# Tuning a minibinder against a plant cystatin

A tryptophan in a loop is the most distinctive residue of this site on the cystatin domain of Arabidopsis thaliana cysteine proteinase inhibitor 3, the target of a 64-residue minibinder. Nothing here is measured in a lab: the structures are predicted, and each outcome reflects how the model rates the interface.

Target sequence: GGVHDLRGNQNSGEIESLARFAIQEHNKQQNKILEFKKIVKAREQVVAGTMYHLTLEAKEGDQTKNFEAKVWVKPWMNFKQLQEFKESS

Starting binder: DNFDFDLDVDDEEDIEIALEIYDDMIDYARENMKSGSMSPKQRRRFFKYFRKIMKFLREAKARQ

Predicted starting complex, target first:
Amino acid sequence: GGVHDLRGNQNSGEIESLARFAIQEHNKQQNKILEFKKIVKAREQVVAGTMYHLTLEAKEGDQTKNFEAKVWVKPWMNFKQLQEFKESS
Amino acid sequence: DNFDFDLDVDDEEDIEIALEIYDDMIDYARENMKSGSMSPKQRRRFFKYFRKIMKFLREAKARQ
Repeated sequence: GGVHDLRGNQNSGEIESLARFAIQEHNKQQNKILEFKKIVKAREQVVAGTMYHLTLEAKEGDQTKNFEAKVWVKPWMNFKQLQEFKESS
Repeated sequence: DNFDFDLDVDDEEDIEIALEIYDDMIDYARENMKSGSMSPKQRRRFFKYFRKIMKFLREAKARQ
């Protein structure tokens, strides 16, 4: 299905957990040290599970930057995977 | 745990997504049947979602 706003069935703590997961995975995969700051926007997309589309603020050194992340979740098997992470222009 | 599949029984793409979820669930269950590798809580969570996908697929089939 298409990408749309969250339906209010997740609380802010759950979405923050996904955001922190995305940053932690990116840091490990790319050998970076980004520090989570806040979620700017979060949307979801029905796939085989849920694809979360997150716009995040994170600190890199002394600079605060925006990033886009996609996190794939299958709650029936406790699966989550970072699919995409990039700096926003 | 408020996950909702949000699938449309009249949308062919959504039916294909549901079938992929079903196959994934069956594979996951098959891999985990041998050893009790799912806790009781994990089994209840799994079957909650499995029942939802089965309900969707039955409705989609009935509308064909």

That tryptophan is target Trp76, flanked by Pro75 and Met77, and both binder helices meet its loop. Helix 1 also lies against target Val47 and Ala48, while the binder's N-terminal loop reaches target Arg7 and Asn9. Each mutant is built on the current lead and compared with it, and a swap is kept only if it ranks better.

## 1. I21F

Swapping Ile21 in helix 1 for phenylalanine ranks worse than the starting design. The isoleucine sits between target Ala48 and Trp76. A ring may be too bulky there, but the model cannot place this mutant reliably, so its contacts offer no check.

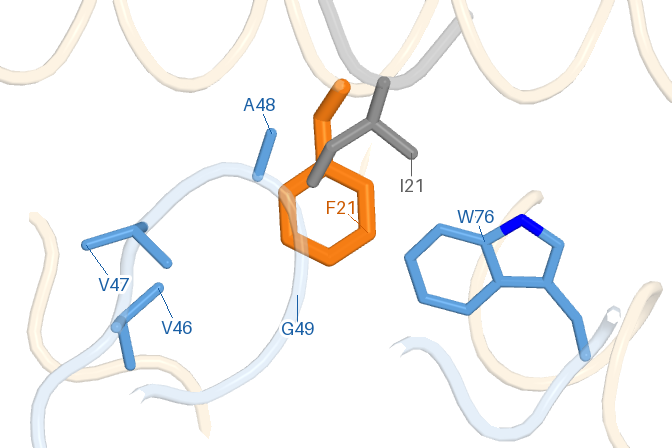
I21F near target Val46 to Gly49 and Trp76, with the old side chain gray, the new one orange and target residues blue. These views use one predicted model apiece and draw its polar contacts as dashes; only those that persist from model to model count as bonds in the text.

## 2. D14H

D14H, in helix 1, ranks better and becomes the current lead. Asp14 only grazes target Gly1, whereas histidine rests against target Val46, plausibly a better partner for a ring than for a carboxylate. Binder Glu13 also gains a hydrogen bond to the target's Gly1 backbone, while binder Leu7 leaves Val46 and binder Asn2 loses its backbone hydrogen bond to target Asn9.

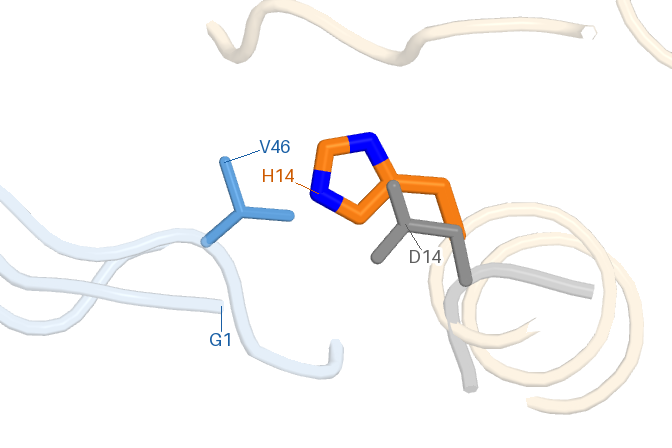
D14H with target Gly1 and Val46.

## 3. R45I

Isoleucine in place of Arg45 in helix 2 leaves the ranking about the same. Both side chains touch target Pro75, suggesting that a nonpolar surface is enough here. Binder Gln42 adds hydrogen bonds to the target backbone at Pro75 and Trp76, with no net benefit.

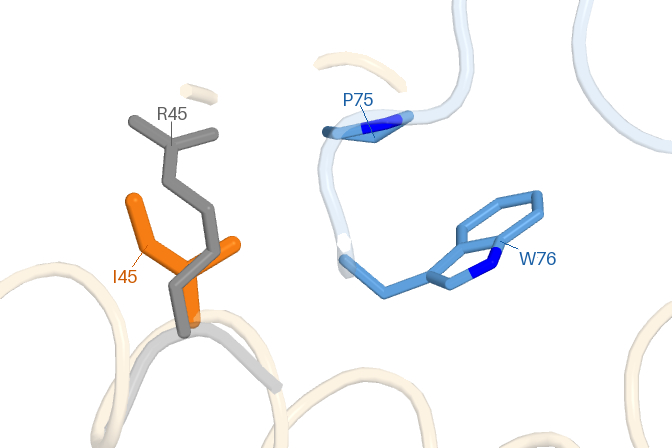
R45I beside target Pro75 and Trp76.

## 4. D4E

Lengthening the binder's loop residue Asp4 to glutamate makes no real difference. The charge stays, but a backbone hydrogen bond to target Arg7 gives way to a glancing contact, so that bond seems dispensable.

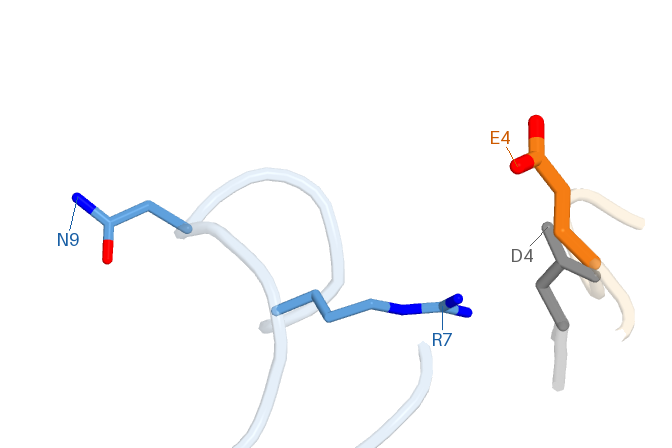
D4E with target Arg7 and Asn9.

## 5. I17T

The helix 1 mutant I17T ranks worse. Ile17 spans target Val46 and Val47, while the smaller, more polar threonine reaches only Val47. Reduced hydrophobic coverage is the likely cost, and new contacts elsewhere do not make up for it.

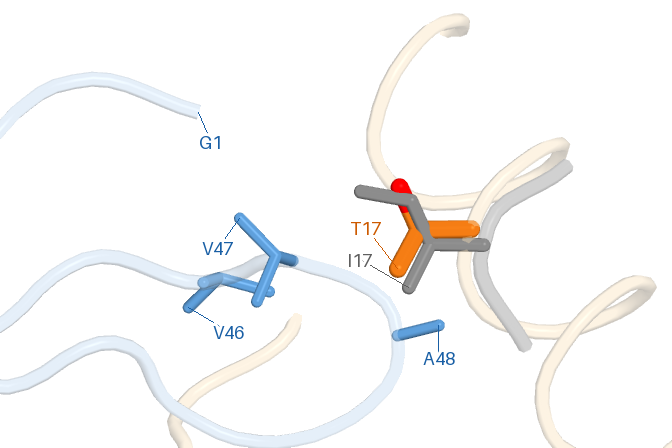
I17T near target Gly1, Val46, Val47 and Ala48.

## 6. I21W

With tryptophan at binder position 21, the design ranks far worse. The indole keeps isoleucine's target partners, Ala48 and Trp76, and adds Val46, Val47 and Gly49, but the pose shifts. Binder Phe5, Glu13 and Ile17 lose their respective contacts with target Trp76, Gly1 and Val46. The large ring appears to make room at its neighbors' expense.

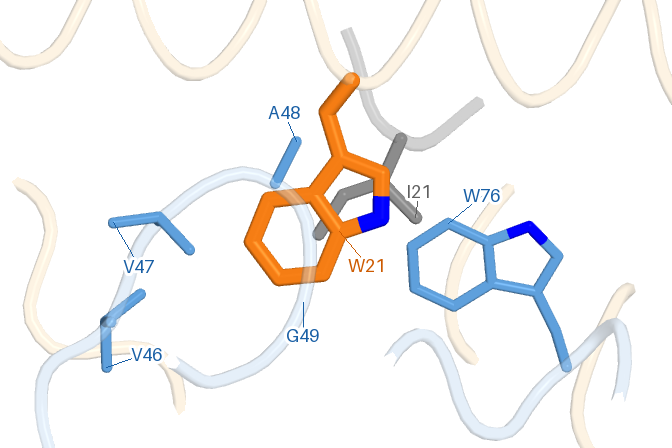
I21W with target Val46 to Gly49 and Trp76.

## 7. I17W

Tryptophan in place of binder Ile17 ranks far worse. No dependable arrangement of the complex emerges, so the explanation is tentative: the space that isoleucine fills against target Val46 and Val47 may be too tight for an indole.

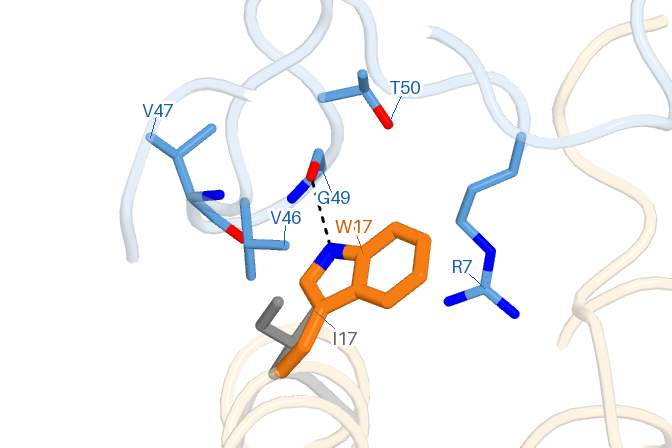
I17W, with the old binder laid onto the new pose, near target Arg7, Val46, Val47, Gly49 and Thr50.

## 8. I21F

I21F, now made on the lead carrying His14, ranks far worse. The ring touches target Val47 and Gly49 as well as the original Ala48 and Trp76, while binder Phe5 comes off Trp76. As with tryptophan here, touching more residues does not seem to mean fitting them better.

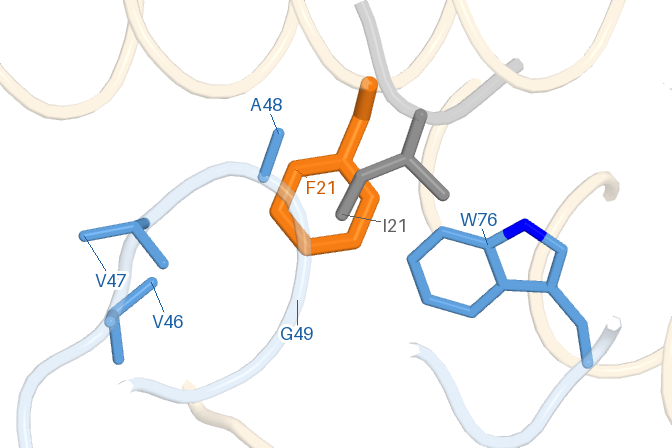
I21F beside target Val46 to Gly49 and Trp76.

## 9. I17V

Trimming binder Ile17 to valine ranks worse. Like threonine, valine holds target Val47 and loses Val46. Because valine is fully nonpolar, the two swaps together point to insufficient reach as the shared problem.

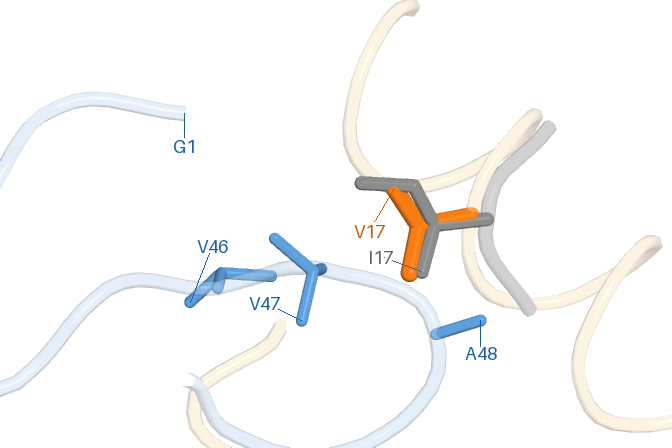
I17V with target Gly1, Val46, Val47 and Ala48.

## 10. E20I

E20I in helix 1 ranks about level with the current lead. Glutamate and isoleucine both merely brush target Ala48, so the added hydrophobic surface probably has little to cover.

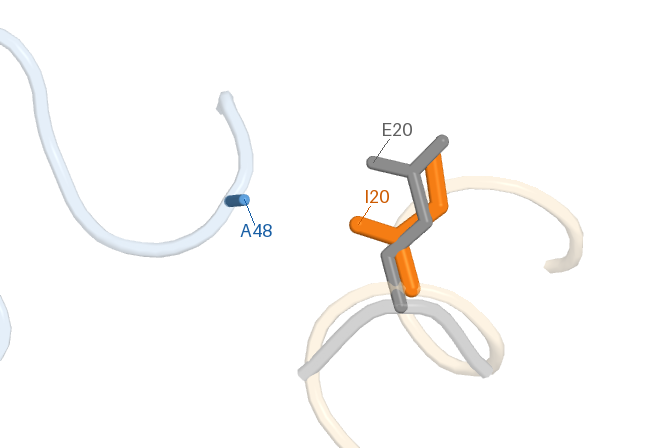
E20I beside target Ala48.

## 11. F5W

Enlarging Phe5 in the binder's loop to tryptophan leaves the ranking essentially unchanged. Either ring leans on target Trp76, and the new residue adds a hydrogen bond to the backbone of target Gly49. Such a bond may gain little if it simply replaces one to water.

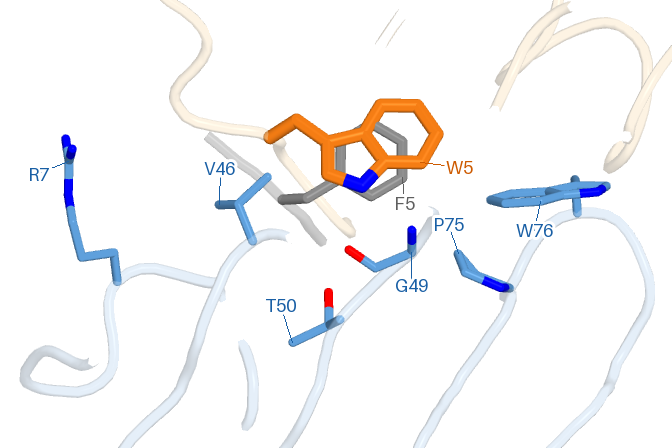
F5W among target Arg7, Val46, Gly49, Thr50, Pro75 and Trp76.

## 12. M25Y

The swap of Met25 in helix 1 to tyrosine ranks far worse. Methionine lies against target Trp76, and its flexible chain may adapt to the indole as a rigid ring cannot. The mutant's placement is too uncertain to confirm this.

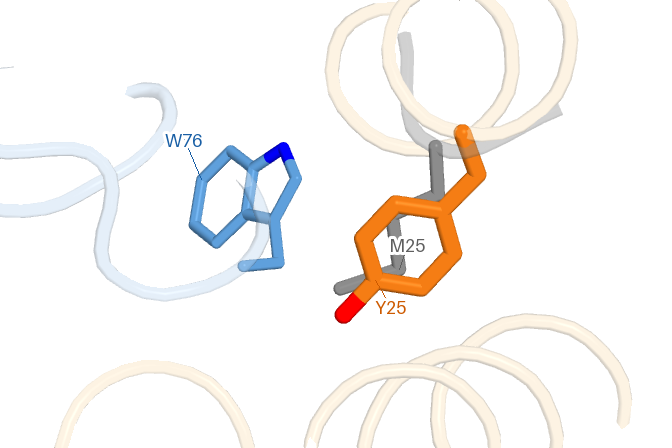
M25Y beside target Trp76.

## 13. N2D

N2D, near the binder's N-terminus, ranks about the same. Asparagine skims target Asn9 and Glu14, while aspartate makes a backbone hydrogen bond to Glu14. The loop also finds hydrogen bonds to target Arg7 and His4, apparently settling into an equally acceptable arrangement.

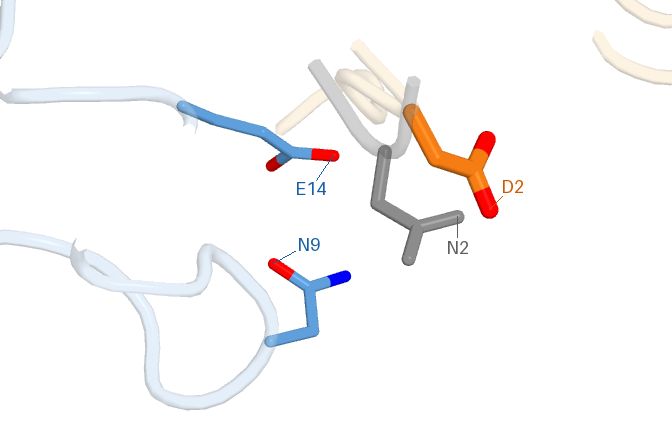
N2D with target Asn9 and Glu14.

## 14. F5E

Putting glutamate at binder position 5 has no clear effect on the ranking. Phenylalanine's contact with target Trp76 is replaced by a hydrogen bond to target Asn9. Binder Arg45 and Phe46 also lose contact with target Pro75 and Trp76, respectively, though new contacts from the binder's first three residues may compensate.

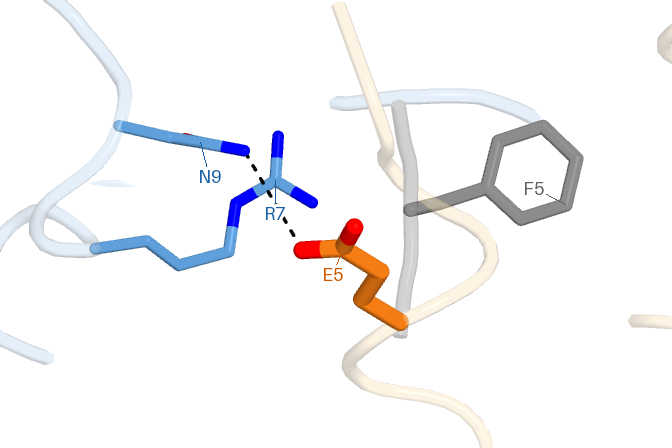
F5E, with the old binder laid onto the new pose, near target Arg7 and Asn9.

## 15. F46Y

F46Y in helix 2 comes out roughly even. Both rings meet target Trp76, and the added hydroxyl finds no hydrogen-bond partner on the target. A new salt bridge between binder Asp4 and target Arg7 brings no overall gain.

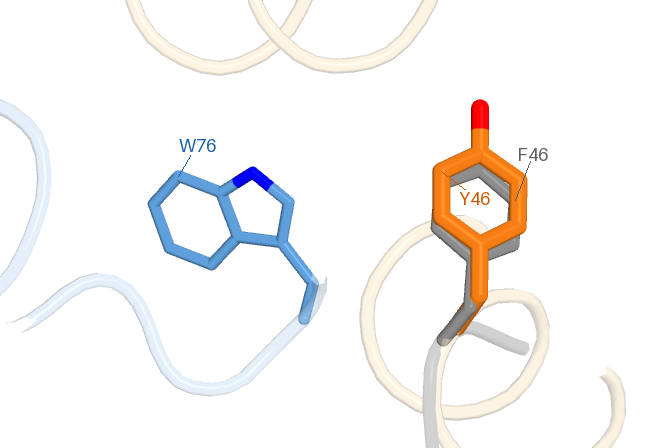
F46Y beside target Trp76.

## 16. Y28F

The ranking holds steady when Tyr28 in helix 1 becomes phenylalanine. Contact with target Met77 survives, which suggests that the ring supplies it and the hydroxyl is optional.

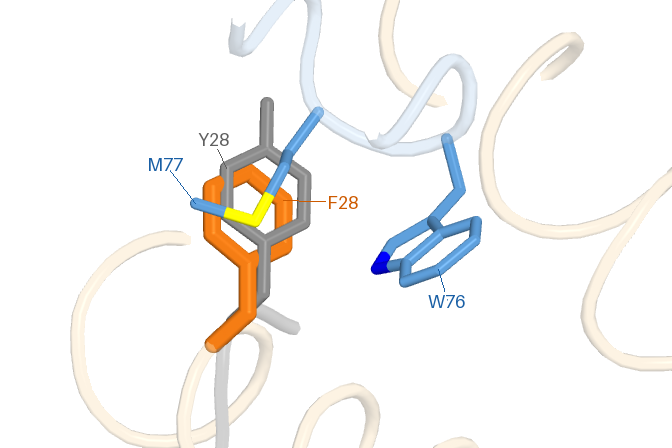
Y28F with target Trp76 and Met77.

## 17. D6Y

Tyrosine in place of the binder's loop residue Asp6 ranks better and joins His14 in the current lead. Both residues contact target Arg7, but an aromatic face can offer arginine a broader surface and possibly a cation-pi interaction. Hydrogen bonds also appear from binder Asp24 to target Trp76 and from binder Arg45 to target Asn78, so part of the gain may be indirect.

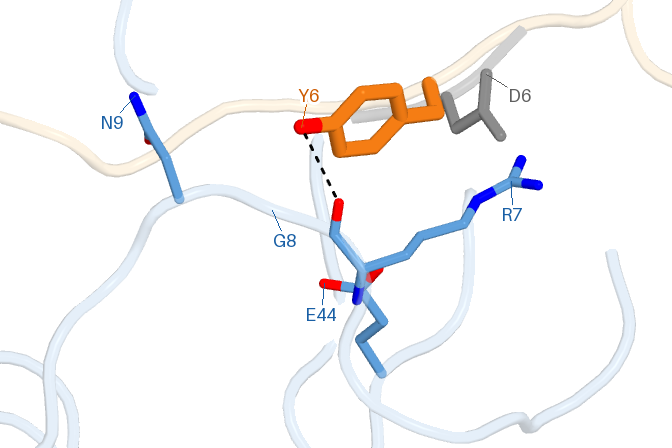
D6Y near target Arg7, Gly8, Asn9 and Glu44.

## 18. Y49L

Y49L in helix 2 ranks worse. Leucine still touches target Pro75 and Trp76, but both hydrogen bonds gained with Tyr6 disappear, and binder Arg45 no longer rests against Pro75. The broader tyrosine may hold this target loop in a position that suits the surrounding contacts.

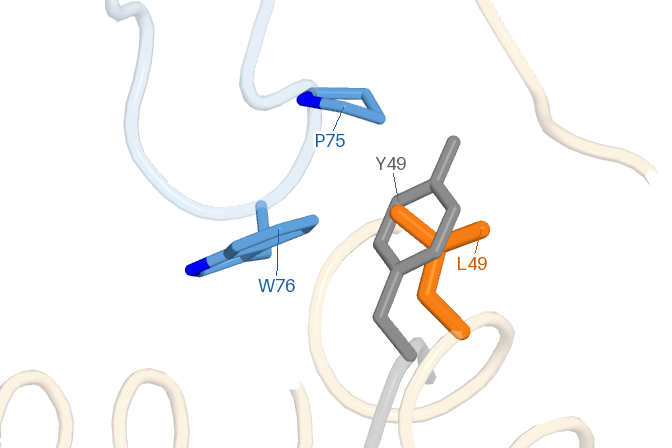
Y49L beside target Pro75 and Trp76.

## 19. M54I

Replacing Met54 in helix 2 with isoleucine ranks slightly better, and the swap is kept. Neither residue touches the target consistently, so the contacts do not explain this small gain.

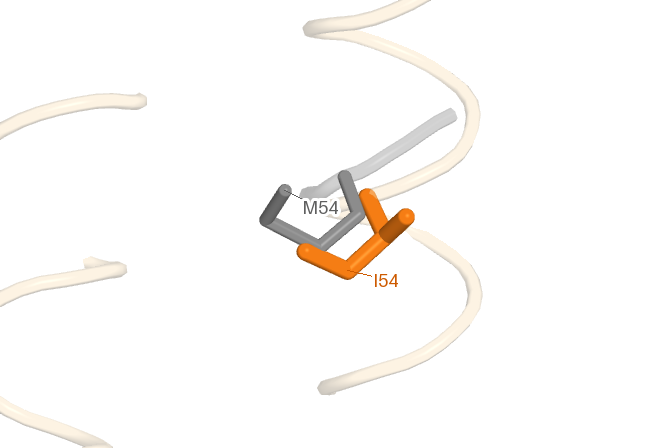
M54I, with no target residue close enough to be drawn.

## What this target wants from a binder

The best design carries D6Y, D14H and M54I. It ranks far better than the start, and its predicted interface is moderately confident.

Final binder: DNFDFYLDVDDEEHIEIALEIYDDMIDYARENMKSGSMSPKQRRRFFKYFRKIIKFLREAKARQ

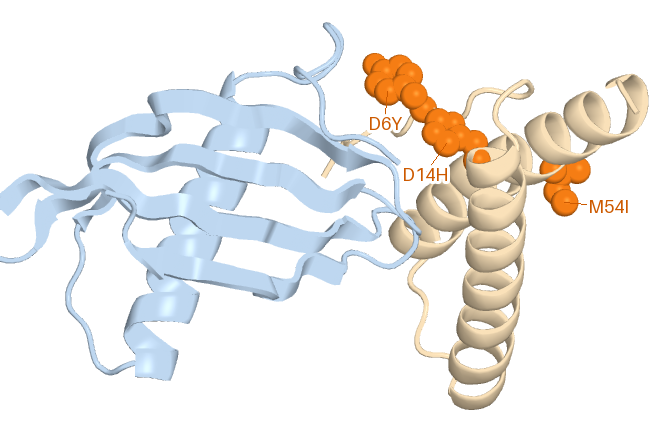
The whole final complex, with the target pale blue, the binder pale orange and the side chains changed from the start as orange spheres.

The predictions favor a closely fitted hydrophobic face against target Val46 to Ala48 and Trp76. On the binder, that means isoleucine at 17 to reach both valines, isoleucine at 21 between Ala48 and Trp76, flexible methionine at 25, and tyrosine at 49 against Pro75 and Trp76. Around this core, they prefer rings to aspartate at two binder positions: His14 against target Val46 and Tyr6 against target Arg7.

In the final model, binder Asp24 forms a salt bridge with target Lys74, and binder Phe3 nestles among target Glu14, Leu18, Tyr52 and Val73, though no swap tests either position. Binder positions 2, 4, 5, 20, 28, 45 and 46 tolerate the swaps tried without improving.

The predictions argue against aromatic bulk at binder positions 17, 21 and 25, shorter side chains at 17, and leucine at 49. Extra contacts alone are a poor guide, especially when they come at the cost of the existing fit.